Tuning a nanobody against a bacterial ABC transporter

The target, an ABC transporter ATP-binding/permease protein from Planctomycetaceae, or possibly one domain of it: MKIHLISDHPDLPDIEVSVDELPVVLGRSNGCDLRILDPMLSRQQCELTFHNNAVRVRDLESTNGTIVNSAQVNEAPLYPGDIITIGMANYVVSYYDDERQEDFEESYFSENSI

The starting nanobody (VHH): QVQLQESGGGLVQPGGSLRLSCAASGSISRIVVMGWYRQTPGNQRELVATIFSTGNIYYADSLKGRFTISRENAENTVYLQMNSLKPEDTAIYYCKYLIIDRRGRLYEYWGQGTQVTVSS

The two are predicted to dock like this:
């Protein structure tokens, strides 16, 4: 399973991470697991983890904060359709299988997708 | 299953206007992106415009502000207003939706396309 963060900013790419590769650190620094070239992003912005059957975001004392659904958070679960704001972009949370199959696949997070 | 239906295409003279619509039906959970693409024979589909669930809109640079994308909040419908049409706008126009299903999975859906022909 992969988490897919869909960027709404034309100059910033989507972010895609396998849940098996978590935890990962997102930030502007080249020392991060996922480097994002966003001048408004902290060098170490946030961490994605898998805990309590959810992908979670944890802010790493970022300058501008990590925002989930219009609320600044220290840590929050990421459900499908949630919006994360970091740096100068909004990202819409989605999930899919690593198998890159067609448009339909059964599996995870179904009870948590309201 | 989600099905997309485009309408509003047709034949128009240079300088004219058309409004395309695309309605989504079926088991629709959460729409993330709605967009328009166009295709001429022998070429790949090219982006025209997208509107995100965040409210953000993106237009391809080649349109020079002649086209406007909009959505109808309650009806799962996206529109493309095309003004000052030129012969080079002749193409099949497709709508595309990205939808998150009840399980949190992202799916891409395409309409069948609607022909726009601009000729004198």
């Amino acid at each position: 399973m992969k988490i897919h963060l869909i960027s709404d900013h034309p100059d910033l790419p989507d972010i895609e991470v396998s849940v098996d590769e978590l935890p990962v650190v997102l930030g502007r620094s080249n020392g991060c697991d996922l480097r994002i070239l966003d001048p408004m992003l902290s060098r170490q912005q946030c961490e994605l983890t898998f805990h309590n059957n959810a992908v979670r975001v944890r802010d790493l004392e970022s300058t501008n904060g990590t925002i989930v659904n219009s609320a600044q958070v220290n840590e929050a679960p990421l459900y499908p359709g949630d919006i994360i704001t970091i740096g100068m972009a909004n990202y819409v949370v989605s999930y899919y299988d690593d198998e890159r199959q067609e448009d339909f696949e059964e599996s995870y997070f179904s009870e948590n997708s309201i | 299953q989600v099905q997309l239906q485009e309408s509003g295409g047709g034949l128009v003279q240079p300088g004219g206007s058309l409004r395309l619509s695309c309605a989504a039906s079926g088991s629709i959970s959460r729409i993330v992106v709605m967009g328009w693409y166009r295709q001429t024979p022998g070429n790949q589909r090219e982006l025209v415009a997208t509107i995100f669930s965040t409210g953000n809109i993106y237009y391809a640079d080649s349109l020079k502000g002649r086209f406007t994308i909009s959505r109808e909040n309650a009806e799962n419908t996206v529109y493309l207003q095309m003004n000052s049409l030129k012969p080079e706008d002749t193409a099949i126009y497709y709508c595309k939706y990205l939808i998150i299903d009840r399980r949190g999975r992202l799916y891409e859906y395409w309409g069948q396309g609607t022909q726009v022909t601009v000729s004198s």

The site comprises the target's strand residues H4, I6, S7, G81, I83, N90 and V92 through Y95, with loop residues D8, H9, P10 and P80. Numbering is sequential along each chain, rather than following an antibody scheme.

Every structure and binding verdict here comes from prediction, not measurement. Each variant makes its swaps in the template, the best design so far, and is compared with it. The first template is the starting nanobody, which has no reliably modelled position on the target.

1. Problem: What does S53N do in CDR2, where the serine has no dependable contacts? Solution: The variant ranks lower and is set aside. It also lacks a trustworthy pose, so contacts cannot explain the drop.

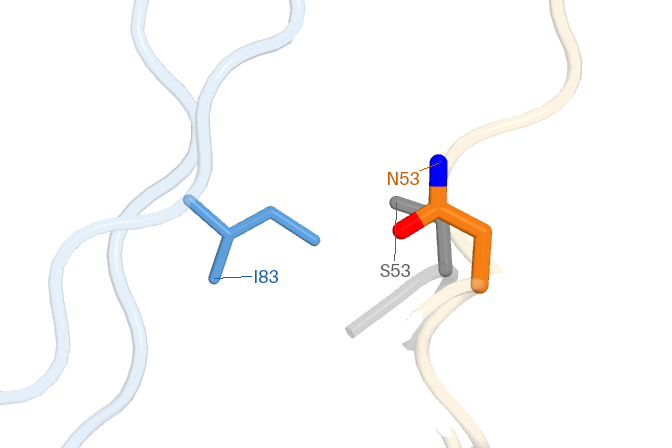
S53N near target I83, with the old side chain gray, the new one orange and target residues blue. Throughout, dashed lines are the polar contacts of just the one model drawn; the text goes by what most predictions agree on, which may be fewer bonds.

2. Problem: Y107R replaces an aromatic CDR3 residue, whose partners are unknown, with a positive one. Does the charge matter? Solution: The rank is about the same, and the template stays. The nanobody's placement remains uncertain.

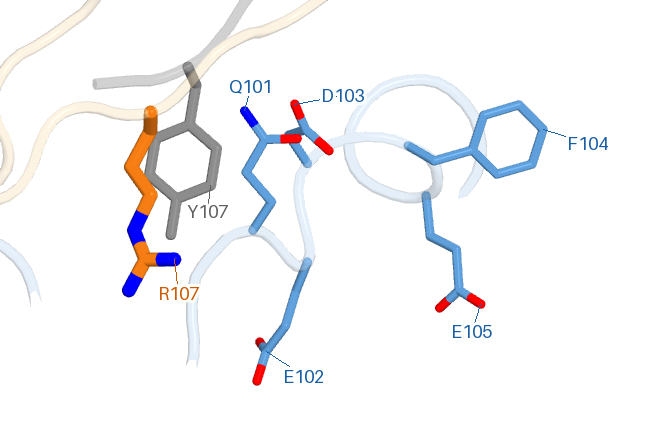
Y107R with target residues Q101 through E105.

3. Problem: How does F52L+Y109K fare, removing rings from CDR2 and CDR3 that have no established contacts? Solution: The pair is predicted to diminish binding and is dropped. There is still no reliable pose, and neither swap can be singled out.

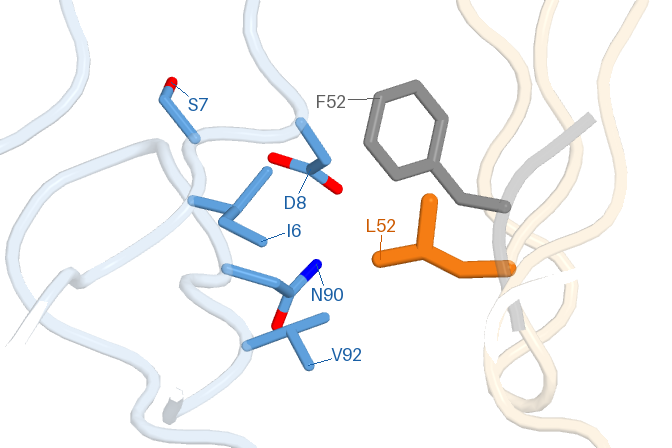
F52L with target I6, S7, D8, N90 and V92.

4. Problem: L106N trades a CDR3 leucine, with no known partner, for a polar amide of similar size. What follows? Solution: This variant is predicted to boost binding and becomes the template. A credible pose appears, in which N106 rests against target S94 and hydrogen-bonds to it, with a backbone hydrogen bond involving target R100 as well. Leucine's side chain cannot hydrogen-bond, so the amide probably helps fix the loop beside the serine.

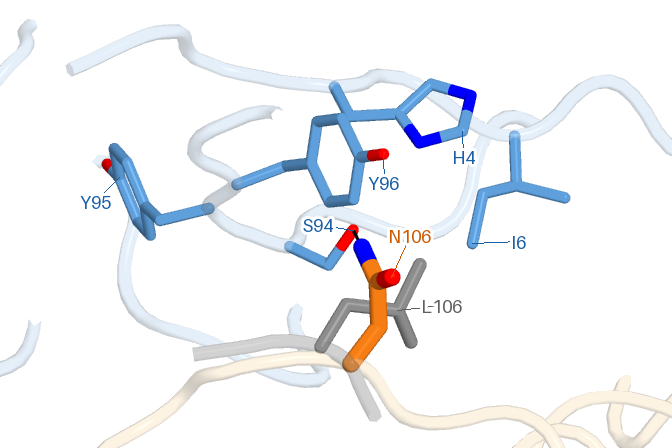
L106N with target H4, I6, S94, Y95 and Y96.

5. Problem: In CDR2, F52 lies against target S7 and D8. What happens when F52W enlarges the ring? Solution: The variant is expected to be a much stronger binder and is carried forward. W52 keeps those contacts and reaches target I6. Binder T54 now meets target N90 and binder N106 meets I6, although binder R30 loses a hydrogen bond to the target's G81 backbone. The broader indole likely covers more of the hydrophobic surface at I6.

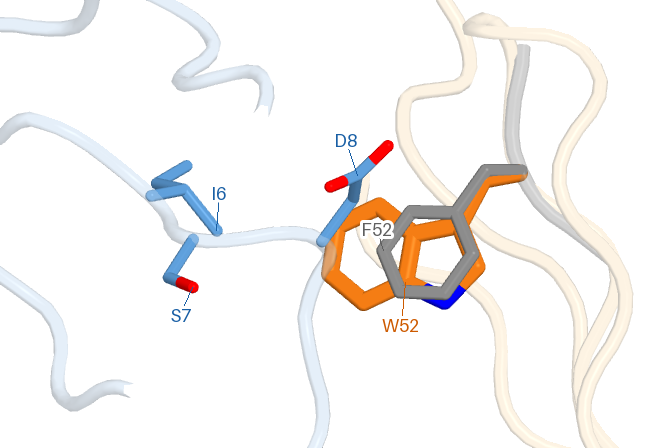
F52W with target I6, S7 and D8.

6. Problem: G104 in CDR3 shares a backbone-to-backbone hydrogen bond with target Y95. What is the effect of adding a side chain through G104N? Solution: The result is far inferior by the score, so glycine stays. N104 keeps the bond and touches target P80, but the pose shifts and binder N106 leaves target I6. The loop may depend on glycine's small size or its unusual backbone freedom.

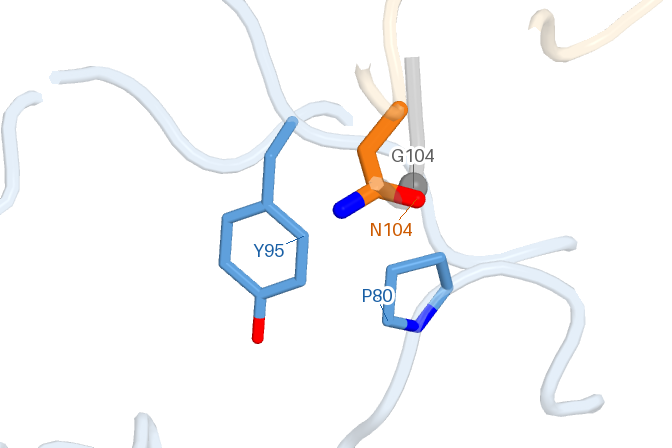
G104N with target P80 and Y95.

7. Problem: N56 in CDR2 touches target D8 and hydrogen-bonds to it. How does the aromatic swap N56F compare? Solution: It is predicted to weaken binding greatly and is discarded. F56 lies on target D8 and P10, but the hydrogen bond is gone. In the shifted pose, binder R30 bonds to the target's P80 backbone and binder Y107 meets target F104. These gains apparently cannot make up for placing a nonpolar ring beside a carboxylate.

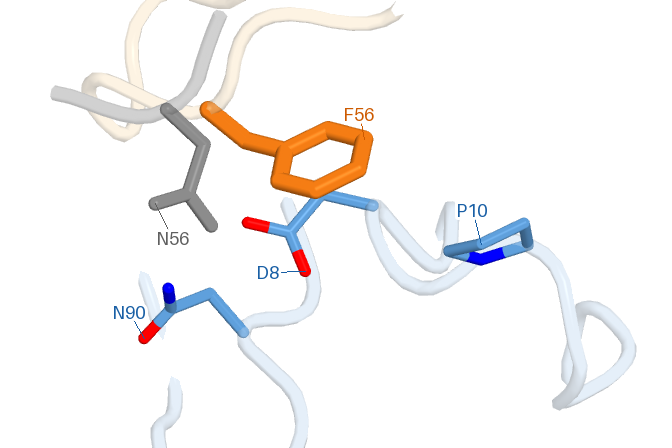
N56F with target D8, P10 and N90.

8. Problem: T54 hydrogen-bonds to target D8 and contacts D8, I83 and N90, while its CDR2 neighbor Y58 bonds to the D8 backbone and contacts D8 and P10. What does T54S+Y58D change? Solution: The rank barely moves, and the template is retained. S54 keeps the hydrogen bond and the I83 and N90 contacts, whereas D58 touches only P10. The pose shifts, with binder R30 trading target G81 for the P80 backbone and binder N106 no longer pressing on target S94. Preserving the hydroxyl at 54 may be what makes the pair tolerable.

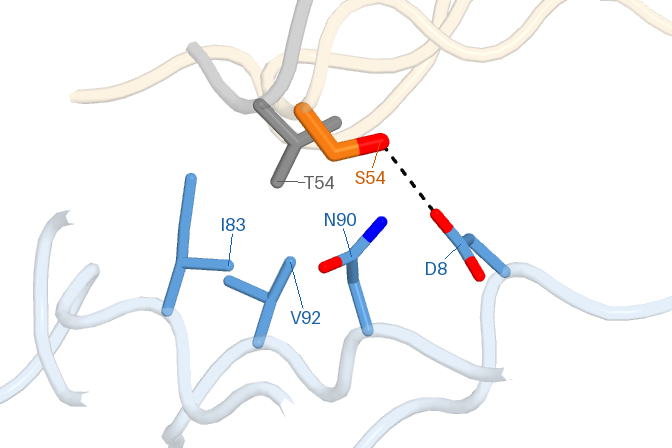
T54S with target D8, I83, N90 and V92.

9. Problem: S29 in CDR1 has no persistent contact, and R105 in CDR3 only grazes target Y95, Y96 and D97. What comes of S29Y+R105P? Solution: The pair is predicted to strengthen binding and gives the new template. Y29 settles against target P80, P105 brushes target S94 and Y95, and binder G104 and N106 gain backbone hydrogen bonds with S94. Aromatic rings pack well on proline, and P105 may stiffen CDR3 in a useful shape, but the credit cannot be divided between the swaps.

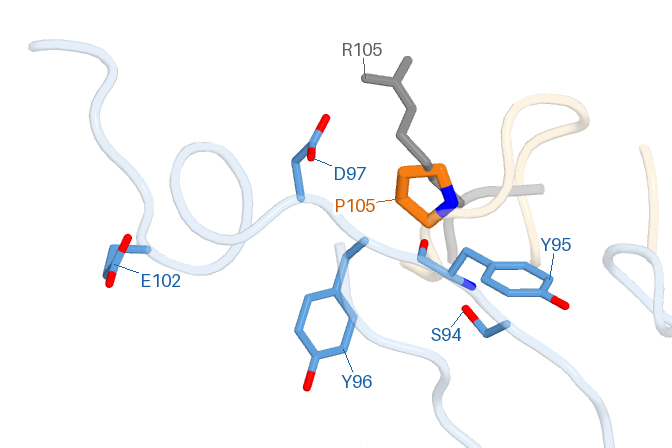
R105P with target S94 through D97 and E102.

10. Problem: G104 now makes backbone hydrogen bonds with target S94 and Y95, while Y107 has no lasting partner. Where does G104F+Y107I land in CDR3? Solution: It ranks lower and is not kept. F104 meets target R100 and forfeits both bonds, and I107 finds no steady partner. As the pose shifts, binder N106 loses its packing on target I6 and S94, despite new contacts from binder Y58 and P105. Losing glycine is the likelier cause, given G104N, though this pair does not isolate it.

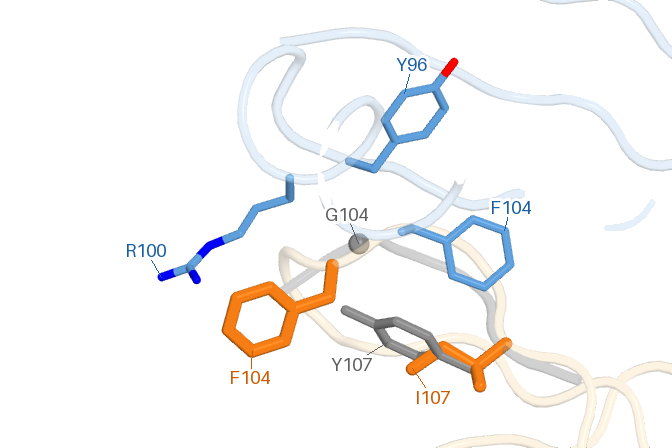
G104F+Y107I with target Y96, R100 and F104.

11. Problem: N56 in CDR2 hydrogen-bonds to target D8, and G104 in CDR3 to target S94 and Y95. How do the small swaps N56D+G104A play out? Solution: The variant is expected to be a far weaker binder and is rejected. No reliable pose remains. An aspartate could repel D8, and even alanine could restrict the glycine's backbone, so either or both may be responsible.

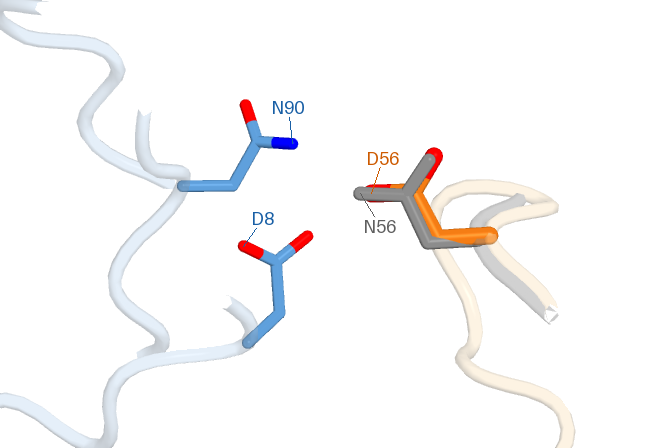
N56D with target D8 and N90.

12. Problem: D101 in CDR3 only skims target P80. What does D101P do to the loop? Solution: This swap is inferior by the score, so aspartate remains. P101 has no regular contact, and the pose moves. Binder P105 gains target Y96, but binder G104 loses its bonds with target S94 and Y95, and binder N106 leaves target I6. Proline probably bends the backbone in a way that displaces the residues further along.

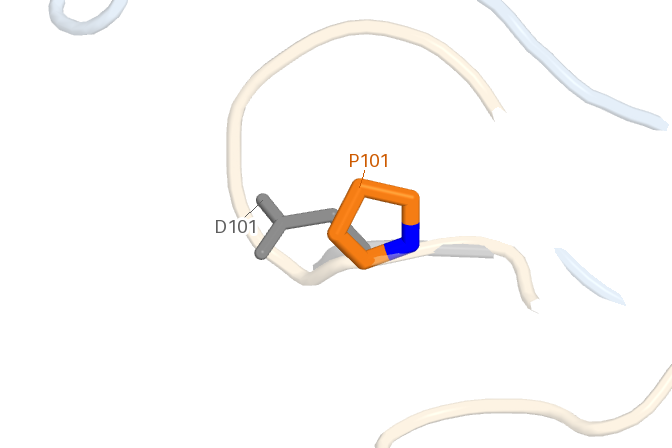
Close-up of D101P, with no target residue near enough to draw.

13. Problem: I100 in CDR3 sits against target P80 and S94. What is the result of the smaller, polar I100S? Solution: The swap is predicted to diminish binding and is left behind. S100 merely grazes target G81. In the altered pose, binder V32 and L98 lose target I6 and binder W52 loses target S7, although the gains include a salt bridge from binder R30 to target D82. Isoleucine's nonpolar bulk seems to seat the surrounding hydrophobic contacts.

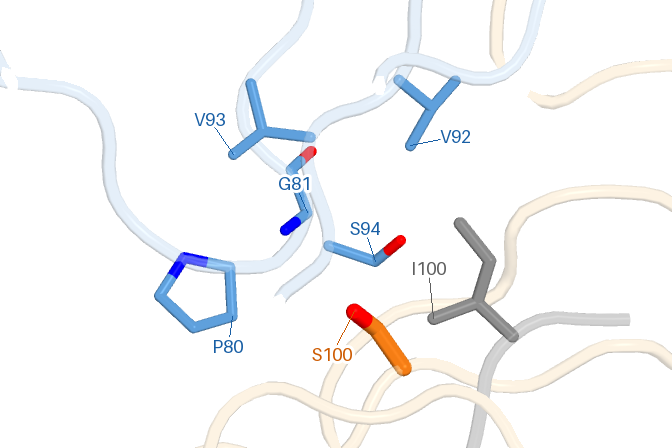
I100S with target P80, G81 and V92 through S94.

14. Problem: R102 in CDR3 makes only glancing contact with target P80. Does R102H make a difference? Solution: Predicted binding is essentially unchanged, and the template holds. H102 is just as peripheral, while binder Y58 picks up contact with target D8. Arginine's length and charge appear to contribute little here.

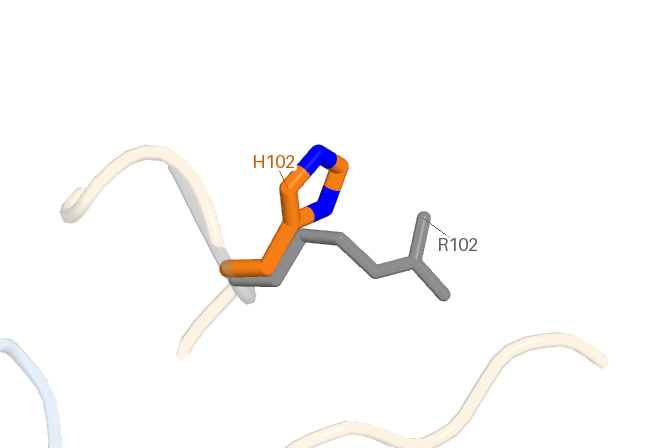
Close-up of R102H, with no target residue in range.

15. Problem: T54 in CDR2 contacts target D8, I83 and N90, with a hydrogen bond to D8. How does T54Y, which carries its hydroxyl on a ring, perform? Solution: It is expected to be a weaker binder, so threonine stays. Y54 retains all those interactions, and binder I100 gains target V92. However, binder R30 loses target G81, binder V32 loses target I6, and binder G104 loses its bond with target S94. The ring may be too bulky to let the rest of the interface close.

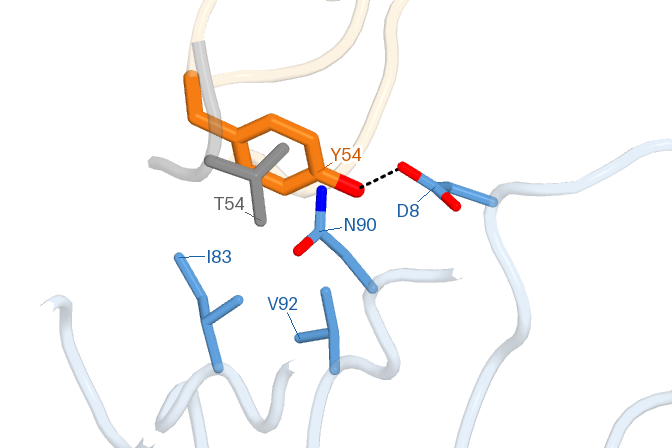
T54Y with target D8, I83, N90 and V92.

16. Problem: Y58 in CDR2 bonds to the target's D8 backbone and rests on P10, while P105 in CDR3 lightly touches target S94 and Y95. What about Y58S+P105N? Solution: The pair ranks lower and is passed over. S58 has no stable contact, while N105 bonds backbone-to-backbone with Y95 and touches target Y96. The pose shifts, binder Y29 leaves target P80, and binder N106 loses its backbone bond with S94. Either the lost P10 contact or a more flexible CDR3 could account for the decline.

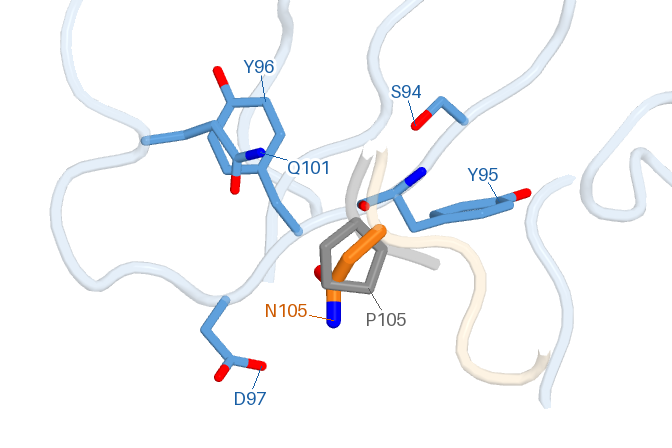
P105N with target S94 through D97 and Q101.

17. Problem: Y109, at the end of CDR3, has no consistent target contact. What happens with Y109S? Solution: The variant is level by the score and is not adopted. S109 also stays clear of the target, which probably explains the tolerance. Elsewhere, binder I100 gains target G81 and binder N106 loses its packing on target S94.

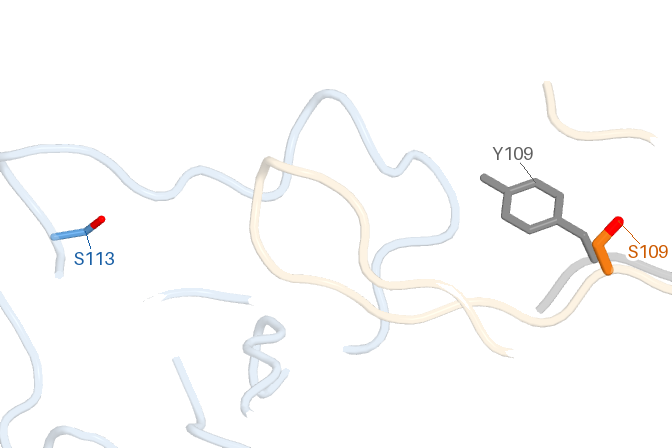
Y109S with target S113.

18. Problem: Y58L removes the CDR2 tyrosine that bonds to the target's D8 backbone and lies on P10. How does leucine compare? Solution: The two rank about equally, and tyrosine is kept. L58 still covers P10, while binder N56 moves its hydrogen bond to the D8 backbone and packs against that residue. The tyrosine's bond seems dispensable, perhaps because N56 can take it over.

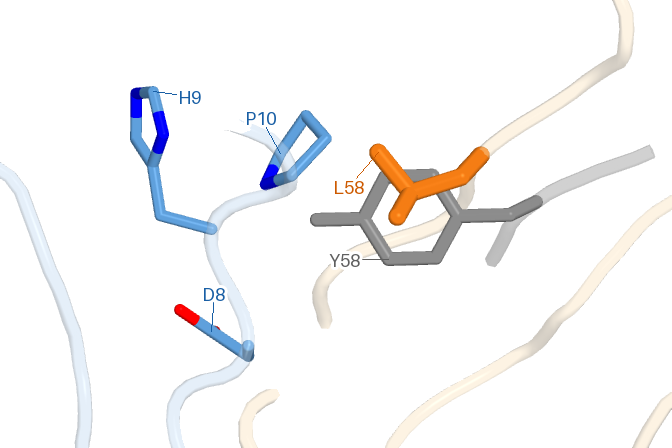
Y58L with target D8, H9 and P10.

19. Problem: E108D shortens an acidic CDR3 residue that has no steady partner. Does that register? Solution: The rank is virtually unchanged, so the template stands. D108 keeps the charge and likewise makes no lasting contact, so the interface probably feels little difference.

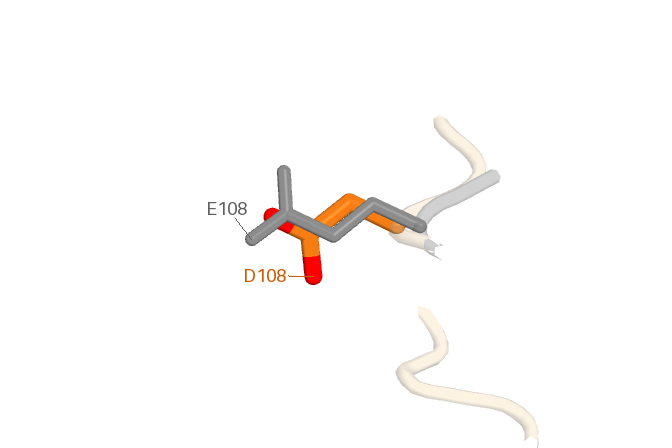
Close-up of E108D, with no target residue close enough to show.

The best design is variant 9, carrying S29Y+F52W+R105P+L106N. It ranks far higher than the starting nanobody and has a confidently predicted interface.

Its sequence: QVQLQESGGGLVQPGGSLRLSCAASGSIYRIVVMGWYRQTPGNQRELVATIWSTGNIYYADSLKGRFTISRENAENTVYLQMNSLKPEDTAIYYCKYLIIDRRGPNYEYWGQGTQVTVSS

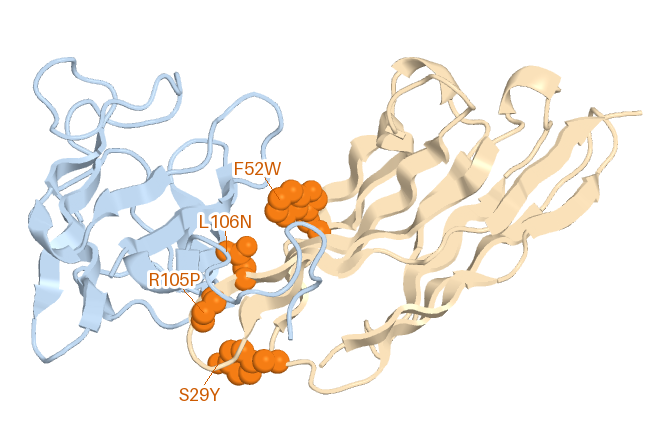
The whole final complex, with the target pale blue, the binder pale orange and the side chains that differ from the start as orange spheres.

What does this target want from a binder? The predictions favor nonpolar cover for its strands. The binder's large W52, along with V32 and L98, gathers on target I6, and V32 also reaches V92. Binder I100 and Y29 lie against target P80, with binder R30 beside G81.

At target D8, the predictions favor compact, uncharged hydrogen-bond donors: threonine or perhaps serine at binder position 54, and asparagine at 56. Position 58 accepts tyrosine or leucine against target P10. Along target S94 and Y95, they favor a CDR3 with glycine at 104 and asparagine at 106, which also bonds to target H4. P105 fits between them, though its benefit is seen only together with Y29. Binder positions 102, 108 and 109 tolerate the single swaps tried.

The predictions argue against rings at binder positions 54 and 56, a small polar residue at 100, proline at 101 and replacing the glycine at 104. An acid at 56, facing target D8, is also suspect, although it is never tried alone.